Refining a nanobody against 7,8-dihydroneopterin aldolase

The target is 7,8-dihydroneopterin aldolase from Bacteroidales.

Target sequence: MKTIEIALSDLHFHARHGVFKQENIVGNEFIVALNVRIPFTDGIDDDDLDATISYADLYDIIADEMKRPRKLLETVANDICLRICGKWPQILSGEITICKSTPPIPGITGSASVRLFF

Starting nanobody, numbered sequentially rather than by an antibody scheme: QVQLQESGGGLVQAGDSLRLSCTTSGSSLSLYIMGWFRQAPGEEREFGASISLEGRTAYADSVKGRFTISRDNAKNTVYLQMNSLKAEDTAVYYCAARRPVAEEPGDGYKYWGQGTQVTVSS

Backbone model:
């Protein structure tokens, strides 16, 4: 079966996710990536907008969920996944990554991320 | 693990209608995104229709307007109503299930029935 991938890469958000009080007050920088895979249909050959998924609509779901502080990044990823899969049942599979750029871990020099496959 | 069994296939004439059923067991249908796929001889399997947990539907262009997917969670059954059948609809029809979460990259549809043959004579 022929498929097409729709991807949003390197999305930057300032958000207040985290388990520490300071994170919920000051916030952190997050980088989000999403890809979804759908069937390639004849509508795509015919330049039909309804044959694909709008990356703007995908972005709106991500941005909306990033506005609501959660303790766990796993929860944020799961909520985004459920909304996307509920709205577009033609999605065959997908992947979302949420990265906290500066995690509040003493001595750390990198980032921390959660990846959810769907 | 969820098990899927299709029924309702057969031989019909062009223009006829046919309804396929897919019964789930081993797990509740309400947990799954469900799809109908089909495979003609010598062809790759193709997407037909899908239905979300909440009942939103999507269709391949080739069947849109003629096929309707529906679910009855109380009966653990998914249906494919096929109207205005054409010779090109001749295929083995597969019911498939996925969870919204997968452990690895790739197709999320991990559970498949054995298929039911639909033959549309001209």
């Amino acid at each position: 079966m022929k498929t097409i991938e729709i991807a949003l890469s390197d999305l930057h958000f300032h958000a207040r996710h985290g388990v520490f009080k300071q994170e919920n007050i000051v916030g952190n920088e997050f980088i989000v990536a999403l890809n979804v895979r759908i069937p390639f249909t004849d509508g795509i050959d015919d330049d039909d907008l309804d044959a694909t998924i709008s990356y703007a609509d995908l972005y709106d779901i991500i941005a909306d969920e990033m506005k609501r502080p959660r303790k766990l990044l796993e929860t944020v990823a799961n909520d985004i996944c459920l909304r996307i899969c509920g709205k577009w049942p033609q999605i065959l599979s997908g992947e979302i990554t949420i990265c906290k750029s500066t995690p509040p871990i003493p001595g750390i020099t990198g980032s921390a991320s959660v990846r959810l496959f769907f | 693990q969820v098990q899927l069994q299709e029924s309702g296939g057969g031989l019909v004439q062009a223009g006829d209608s046919l309804r396929l059923s897919c019964t789930t067991s081993g797990s509740s249908l309400s947990l799954y995104i469900m799809g109908w796929f089909r495979q003609a001889p010598g062809e790759e399997r193709e997407f037909g229709a899908s239905i979300s947990l909440e009942g939103r539907t999507a269709y391949a262009d080739s069947v849109k307007g003629r096929f309707t997917i529906s679910r009855d969670n109380a009966k653990n059954t998914v249906y494919l109503q096929m109207n205005s059948l054409k010779a090109e609809d001749t295929a083995v029809y597969y019911c498939a299930a996925r969870r919204p979460v997968a452990e690895e990259p790739g197709d999320g549809y991990k559970y498949w029935g054995q298929g039911t043959q639909v033959t549309v004579s001209s």

Nothing here is measured: all structures and all effects on binding are computed predictions.

The first variant is p.Glu104Arg, which reverses the charge of a CDR3 residue that only grazes the target's Phe117. It ranks about level with the starting design, which remains the baseline. The arginine also just grazes Phe117, so charge seems to matter little here. A backbone hydrogen bond between binder Gly108 and target Leu92 disappears at no evident cost.

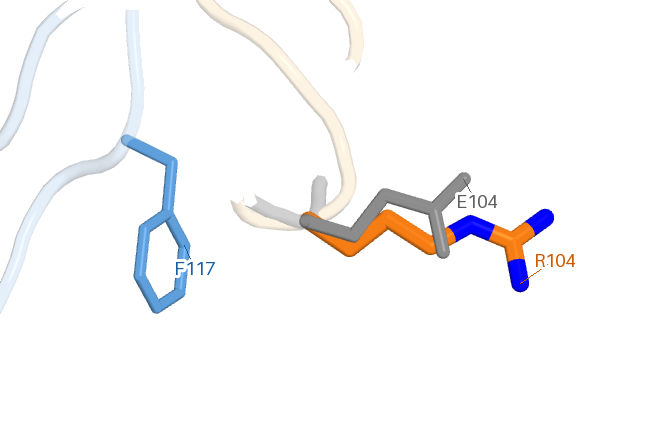
The p.Glu104Arg edit near target Phe117, with the old side chain in gray, the new one in orange and target residues in blue. Here and below, any dashes link polar atoms that lie close in one sampled model; a bond that most other predictions lack is treated as absent in the text.

The edit p.Gly108Leu adds a side chain to the CDR3 glycine whose backbone bonds to target Leu92. The modelled interface deteriorates sharply. The leucine keeps that bond and lies against the target's Ile91, Leu92, Ser93 and Phe118, but in CDR2, Ser50 and Ser52 lose their hydrogen bonds to target Pro89 and Gly86, respectively. The added bulk probably shifts the nanobody, so that local gains cost contacts elsewhere.

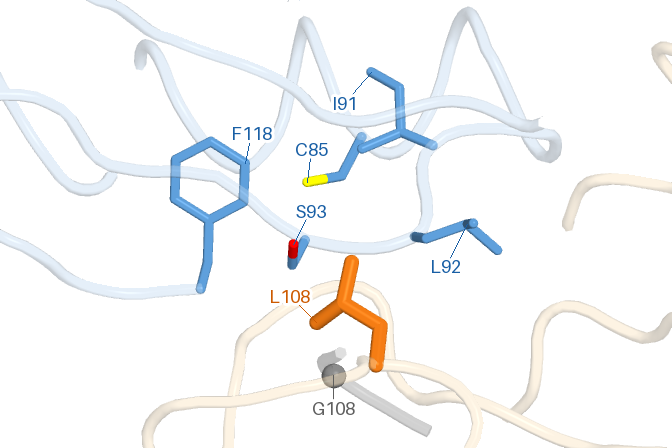
The p.Gly108Leu edit with target Ile91, Leu92, Ser93 and Phe118.

In CDR2, Ala58 rests against the target's Pro89 and Gln90, and p.Ala58Gly removes its methyl group. Predicted affinity decreases. Glycine hardly reaches either residue, which suggests that even this small nonpolar contact is useful.

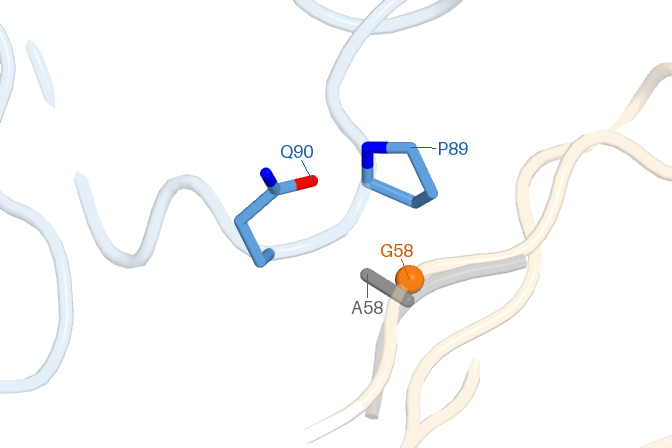
The p.Ala58Gly edit beside target Pro89 and Gln90.

Next, p.Asp107Arg replaces a CDR3 aspartate that brushes the target's Arg37, Leu92 and Ser93. The ranking is essentially unchanged, and the baseline stays. The arginine finds no lasting partner, while binder Arg98 gains a hydrogen bond to the backbone of target Leu92. Although the aspartate lies near a positive target residue, its charge appears dispensable.

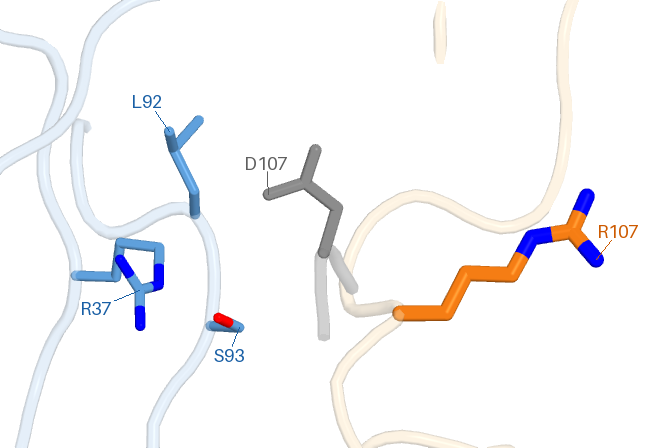
The p.Asp107Arg edit with target Arg37, Leu92 and Ser93.

Arg98 in CDR3 hydrogen-bonds to the backbone of target Ile91, and p.Arg98Gly strips away its side chain. By the model, this variant is far less likely to bind. It cannot be placed reliably on the target, so no new contacts can be read. Losing a long hydrogen-bond donor is a plausible cause, and glycine may also loosen the loop.

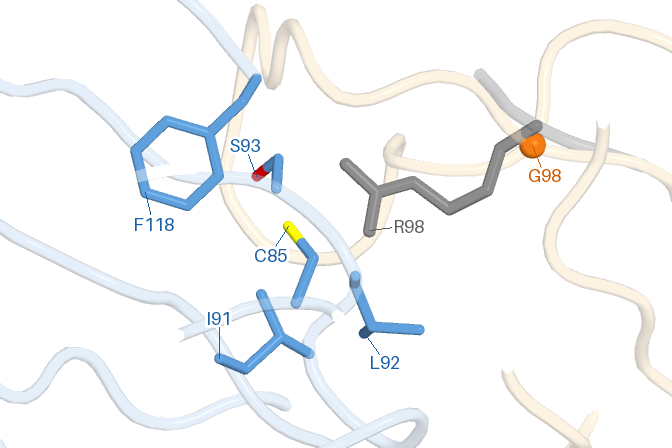
The p.Arg98Gly edit, overlaid on the earlier design's pose, near target Ile91 and Leu92.

Two CDR2 edits come together in p.Glu54Lys and p.Ala58Glu. Glu54 skims the target's Gly86, while Ala58 sits against its Pro89 and Gln90. The pair ranks much worse, and the binding pose becomes uncertain. A charged glutamate may fit poorly in the alanine's close quarters, but the two effects cannot be separated.

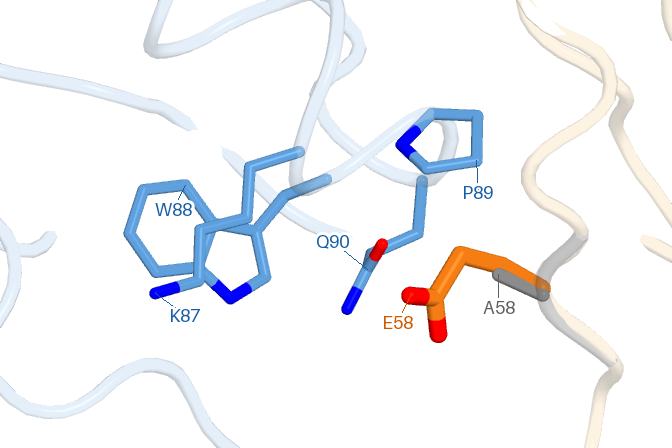
The p.Ala58Glu edit, superimposed on the earlier design's pose, with target Lys87, Trp88, Pro89 and Gln90.

The edit p.Lys110Pro changes a CDR3 lysine that has no persistent contact with the target. The modelled interface improves, and this variant becomes the baseline. The proline makes no such contact either, so contacts do not explain the gain. Proline restricts the backbone and might steady the loop in a useful shape.

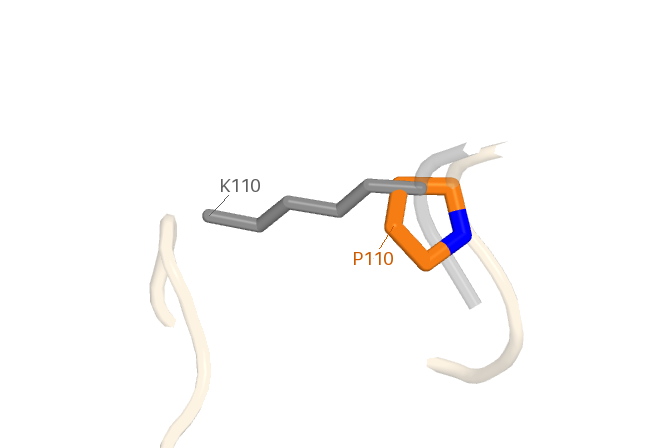
The p.Lys110Pro edit, with no target residue near enough to draw.

In this baseline, binder Arg98 bonds to the backbones of target Ile91 and Leu92, and p.Arg98Tyr swaps it for an aromatic residue. Predicted affinity falls steeply, and no dependable pose emerges. Since glycine and tyrosine both fare badly, the position probably needs arginine's reach and hydrogen-bond donors, which bulk alone cannot replace.

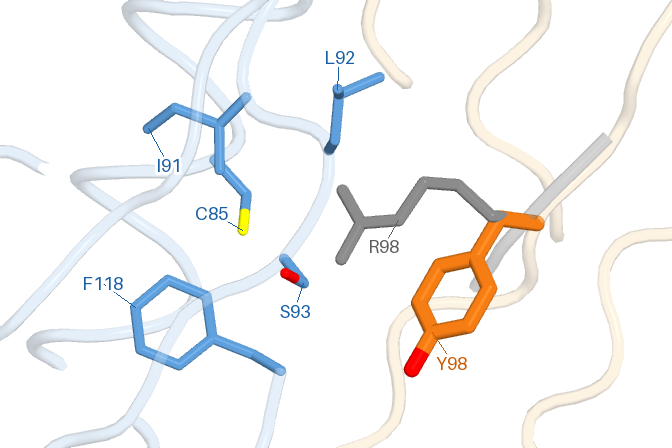
The p.Arg98Tyr edit, overlaid on the earlier design's pose, near target Ile91 and Leu92.

The next variant combines p.Ile33Phe in CDR1, where isoleucine touches target Cys85, with p.Tyr109Val in CDR3, where tyrosine lies against target Leu92. It is predicted to impair binding severely, and its placement is unresolved. The phenylalanine could crowd its site and the valine could leave a gap, though neither is tested alone.

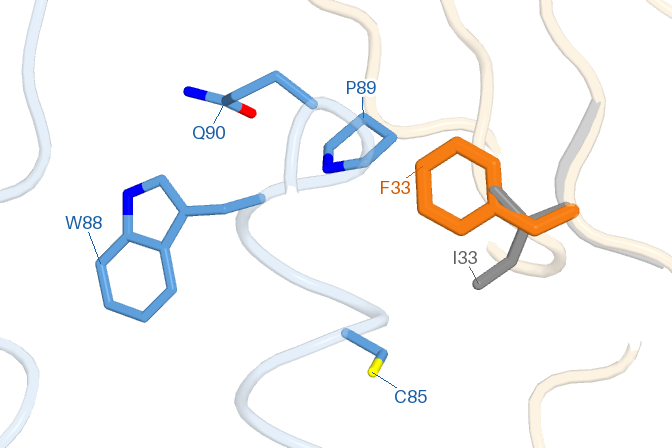
The p.Ile33Phe edit, set on the earlier design's pose, with target Cys85, Trp88, Pro89 and Gln90.

Also in CDR1, p.Leu31Phe enlarges a residue that stays clear of the target. Predicted affinity holds about steady, and the edit is not kept. The phenylalanine stays clear too, so its extra nonpolar surface presumably has nothing to cover.

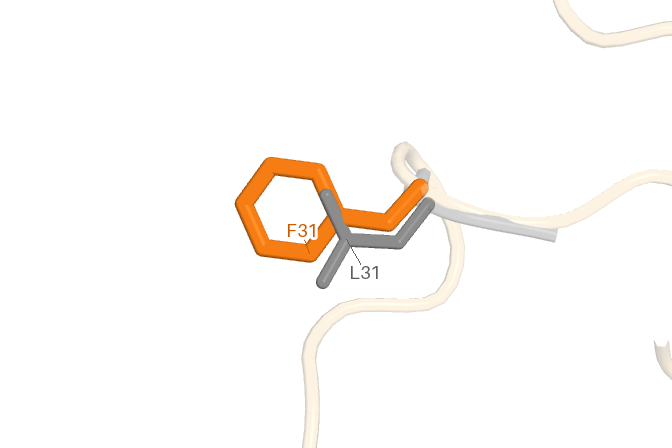
The p.Leu31Phe edit, with no target residue within drawing range.

That same leucine changes in p.Leu31Lys, paired with p.Arg56Tyr in CDR2, where arginine lies against target Lys87. The variant ranks better, and both edits enter the baseline. Lys31 remains off the interface, whereas Tyr56 touches the target's Lys87 and Pro89, and binder Ile33 also reaches Pro89. An aromatic ring suits a proline surface, and the swap removes a positive charge beside a lysine. That offers a possible explanation, but the credit belongs to the pair.

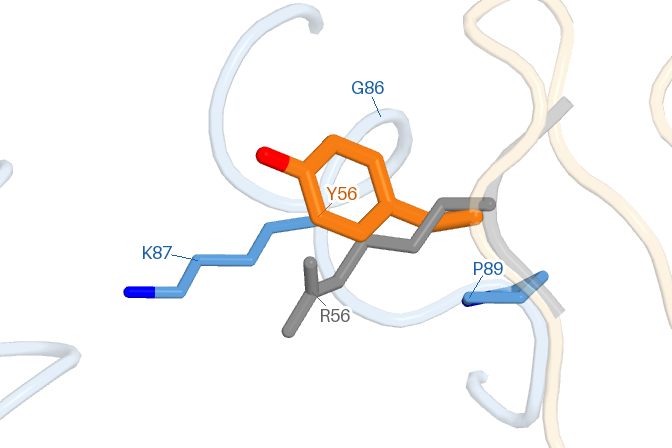
The p.Arg56Tyr edit with target Gly86, Lys87 and Pro89.

Another pairing is p.Ser50Glu with p.Pro100Phe. Ser50 in CDR2 hydrogen-bonds to the backbone of target Pro89 and Gln90, and Pro100 in CDR3 rests on the target's helical Leu82 and Cys85. The model finds binding much less likely and settles on no clear pose. Both edits put larger side chains into close contacts, so either or both could be responsible.

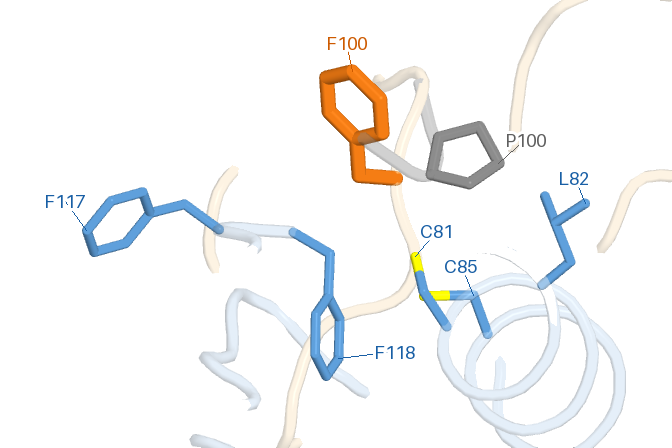
The p.Pro100Phe edit, superimposed on the earlier design's pose, with target Cys81, Leu82, Cys85, Phe117 and Phe118.

Taken singly, p.Ser50Met replaces the hydroxyl that bonds to the target's Pro89 and Gln90 with a longer nonpolar chain. The modelled interface deteriorates. Methionine touches both residues but makes neither hydrogen bond. In the framework, Phe37, Phe47 and Asp61 lose contacts with target Leu92, Gln90 and Thr41, respectively, though Asp61 gains a bond to the backbone of target Asp42. A small hydrogen-bond donor seems to fit best at position 50.

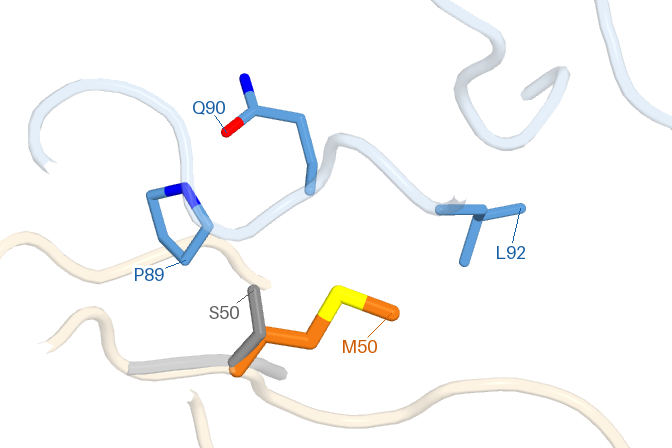
The p.Ser50Met edit with target Pro89, Gln90 and Leu92.

The CDR3 edit p.Pro105Met replaces a proline lying against target Phe117. A large decrease in predicted affinity follows. Methionine still meets Phe117, but binder Val101 loses its contact with target Leu116, Ala102 its nonpolar contact with target Phe117, and Tyr56 its contact with target Pro89. The proline's ring probably holds the loop in shape for its neighbours.

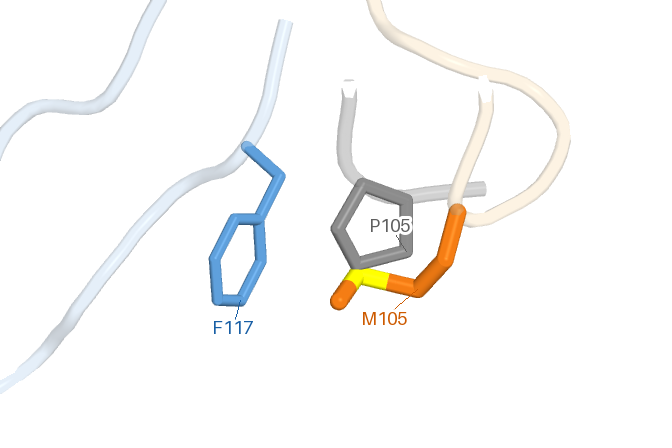
The p.Pro105Met edit beside target Phe117.

The edit p.Ala58Gly returns, now with p.Ala102Ser. Binder Ala58 touches target Gln90, while Ala102 in CDR3 bonds backbone to backbone with target Phe117 and nestles against Phe117 and Phe118. This variant ranks far worse. Gly58 again makes only glancing contact. Ser102 keeps the backbone bond and the Phe118 contact but no longer nestles against Phe117, and binder Pro100 loses target Cys85. The drop exceeds that for p.Ala58Gly alone, hinting that a hydroxyl suits this aromatic patch poorly, although the baselines differ.

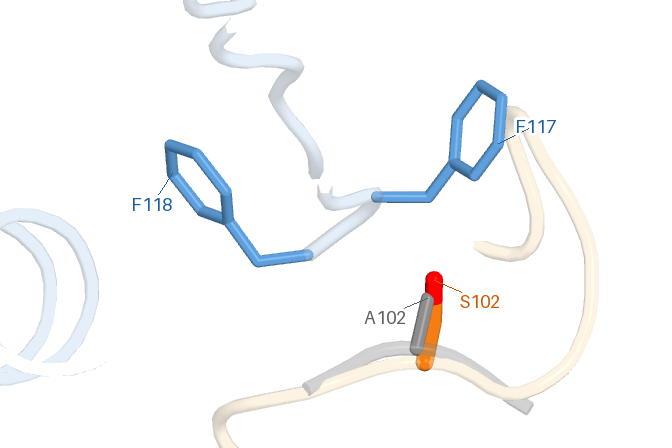
The p.Ala102Ser edit with target Phe117 and Phe118.

With p.Glu54Thr, a shorter, neutral side chain replaces the CDR2 glutamate that skims target Gly86. The modelled interface neither improves nor deteriorates appreciably, so the baseline stands. Threonine does hydrogen-bond to the Gly86 backbone, but such a bond at the rim may do little more than replace one to water.

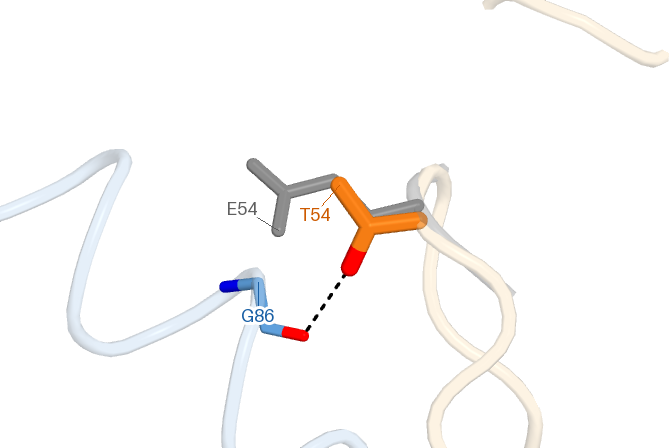
The p.Glu54Thr edit beside target Gly86.

Next door in CDR2, p.Leu53Tyr changes a leucine that has no regular contact with the target. The edit is predicted to improve binding and is carried forward. Tyrosine hydrogen-bonds to the backbone of target Leu82 and Gly86 and lies against Cys85 and Gly86. The likely reason is that it reaches a helix that leucine misses, and its ring can settle close where the target's glycine has no side chain.

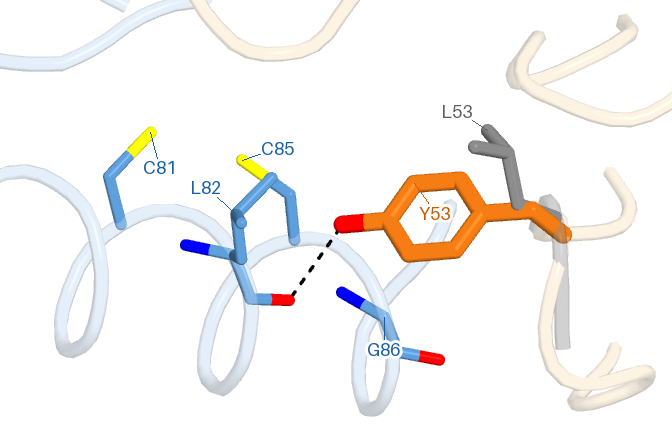
The p.Leu53Tyr edit with target Cys81, Leu82, Cys85 and Gly86.

This variant is the best overall, carrying p.Leu31Lys, p.Leu53Tyr, p.Arg56Tyr and p.Lys110Pro. It ranks far better than the starting design, and its interface is predicted with confidence.

Final sequence: QVQLQESGGGLVQAGDSLRLSCTTSGSSLSKYIMGWFRQAPGEEREFGASISYEGYTAYADSVKGRFTISRDNAKNTVYLQMNSLKAEDTAVYYCAARRPVAEEPGDGYPYWGQGTQVTVSS

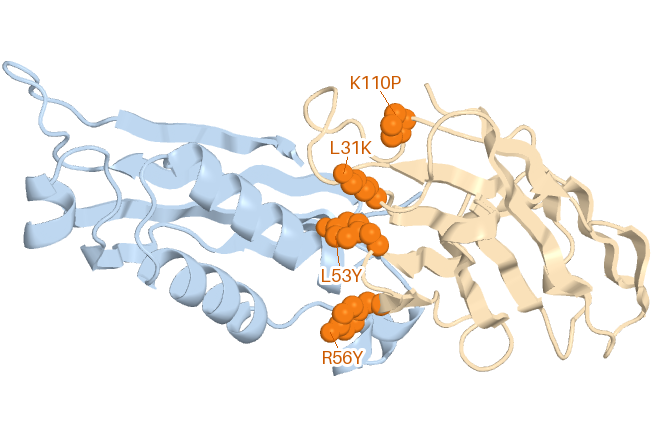
The final complex, with the target in pale blue, the binder in pale orange and the side chains that differ from the start as orange spheres.

The predictions favor a binder that covers the target's helix from Leu82 to Lys87, the stretch from Pro89 to Leu92 and the strand from Leu116 to Phe118. Most of the hydrogen bonds go to the target's backbone. On the binder, they call for a small hydroxyl at Ser50, a long donor at Arg98, and a ring with a hydroxyl at Tyr53, with Ser52 bonding alongside. Tyr56 suits the target's Lys87 and Pro89, though its benefit is seen only together with Lys31. Framework residues Phe37, Glu44, Phe47 and Asp61 extend the interface but are untested.

The model also prefers compact side chains in close quarters, namely alanine at binder position 58, probably alanine at 102, and glycine at 108, along with proline at 105 and 110, perhaps for loop shape. It disfavors added bulk at 50 and 108, trimming Ala58, and replacing Arg98 or Pro105. Charge reversals at 104 and 107 bring no predicted gain, and new contacts are no guarantee of one, especially when they displace existing hydrogen bonds.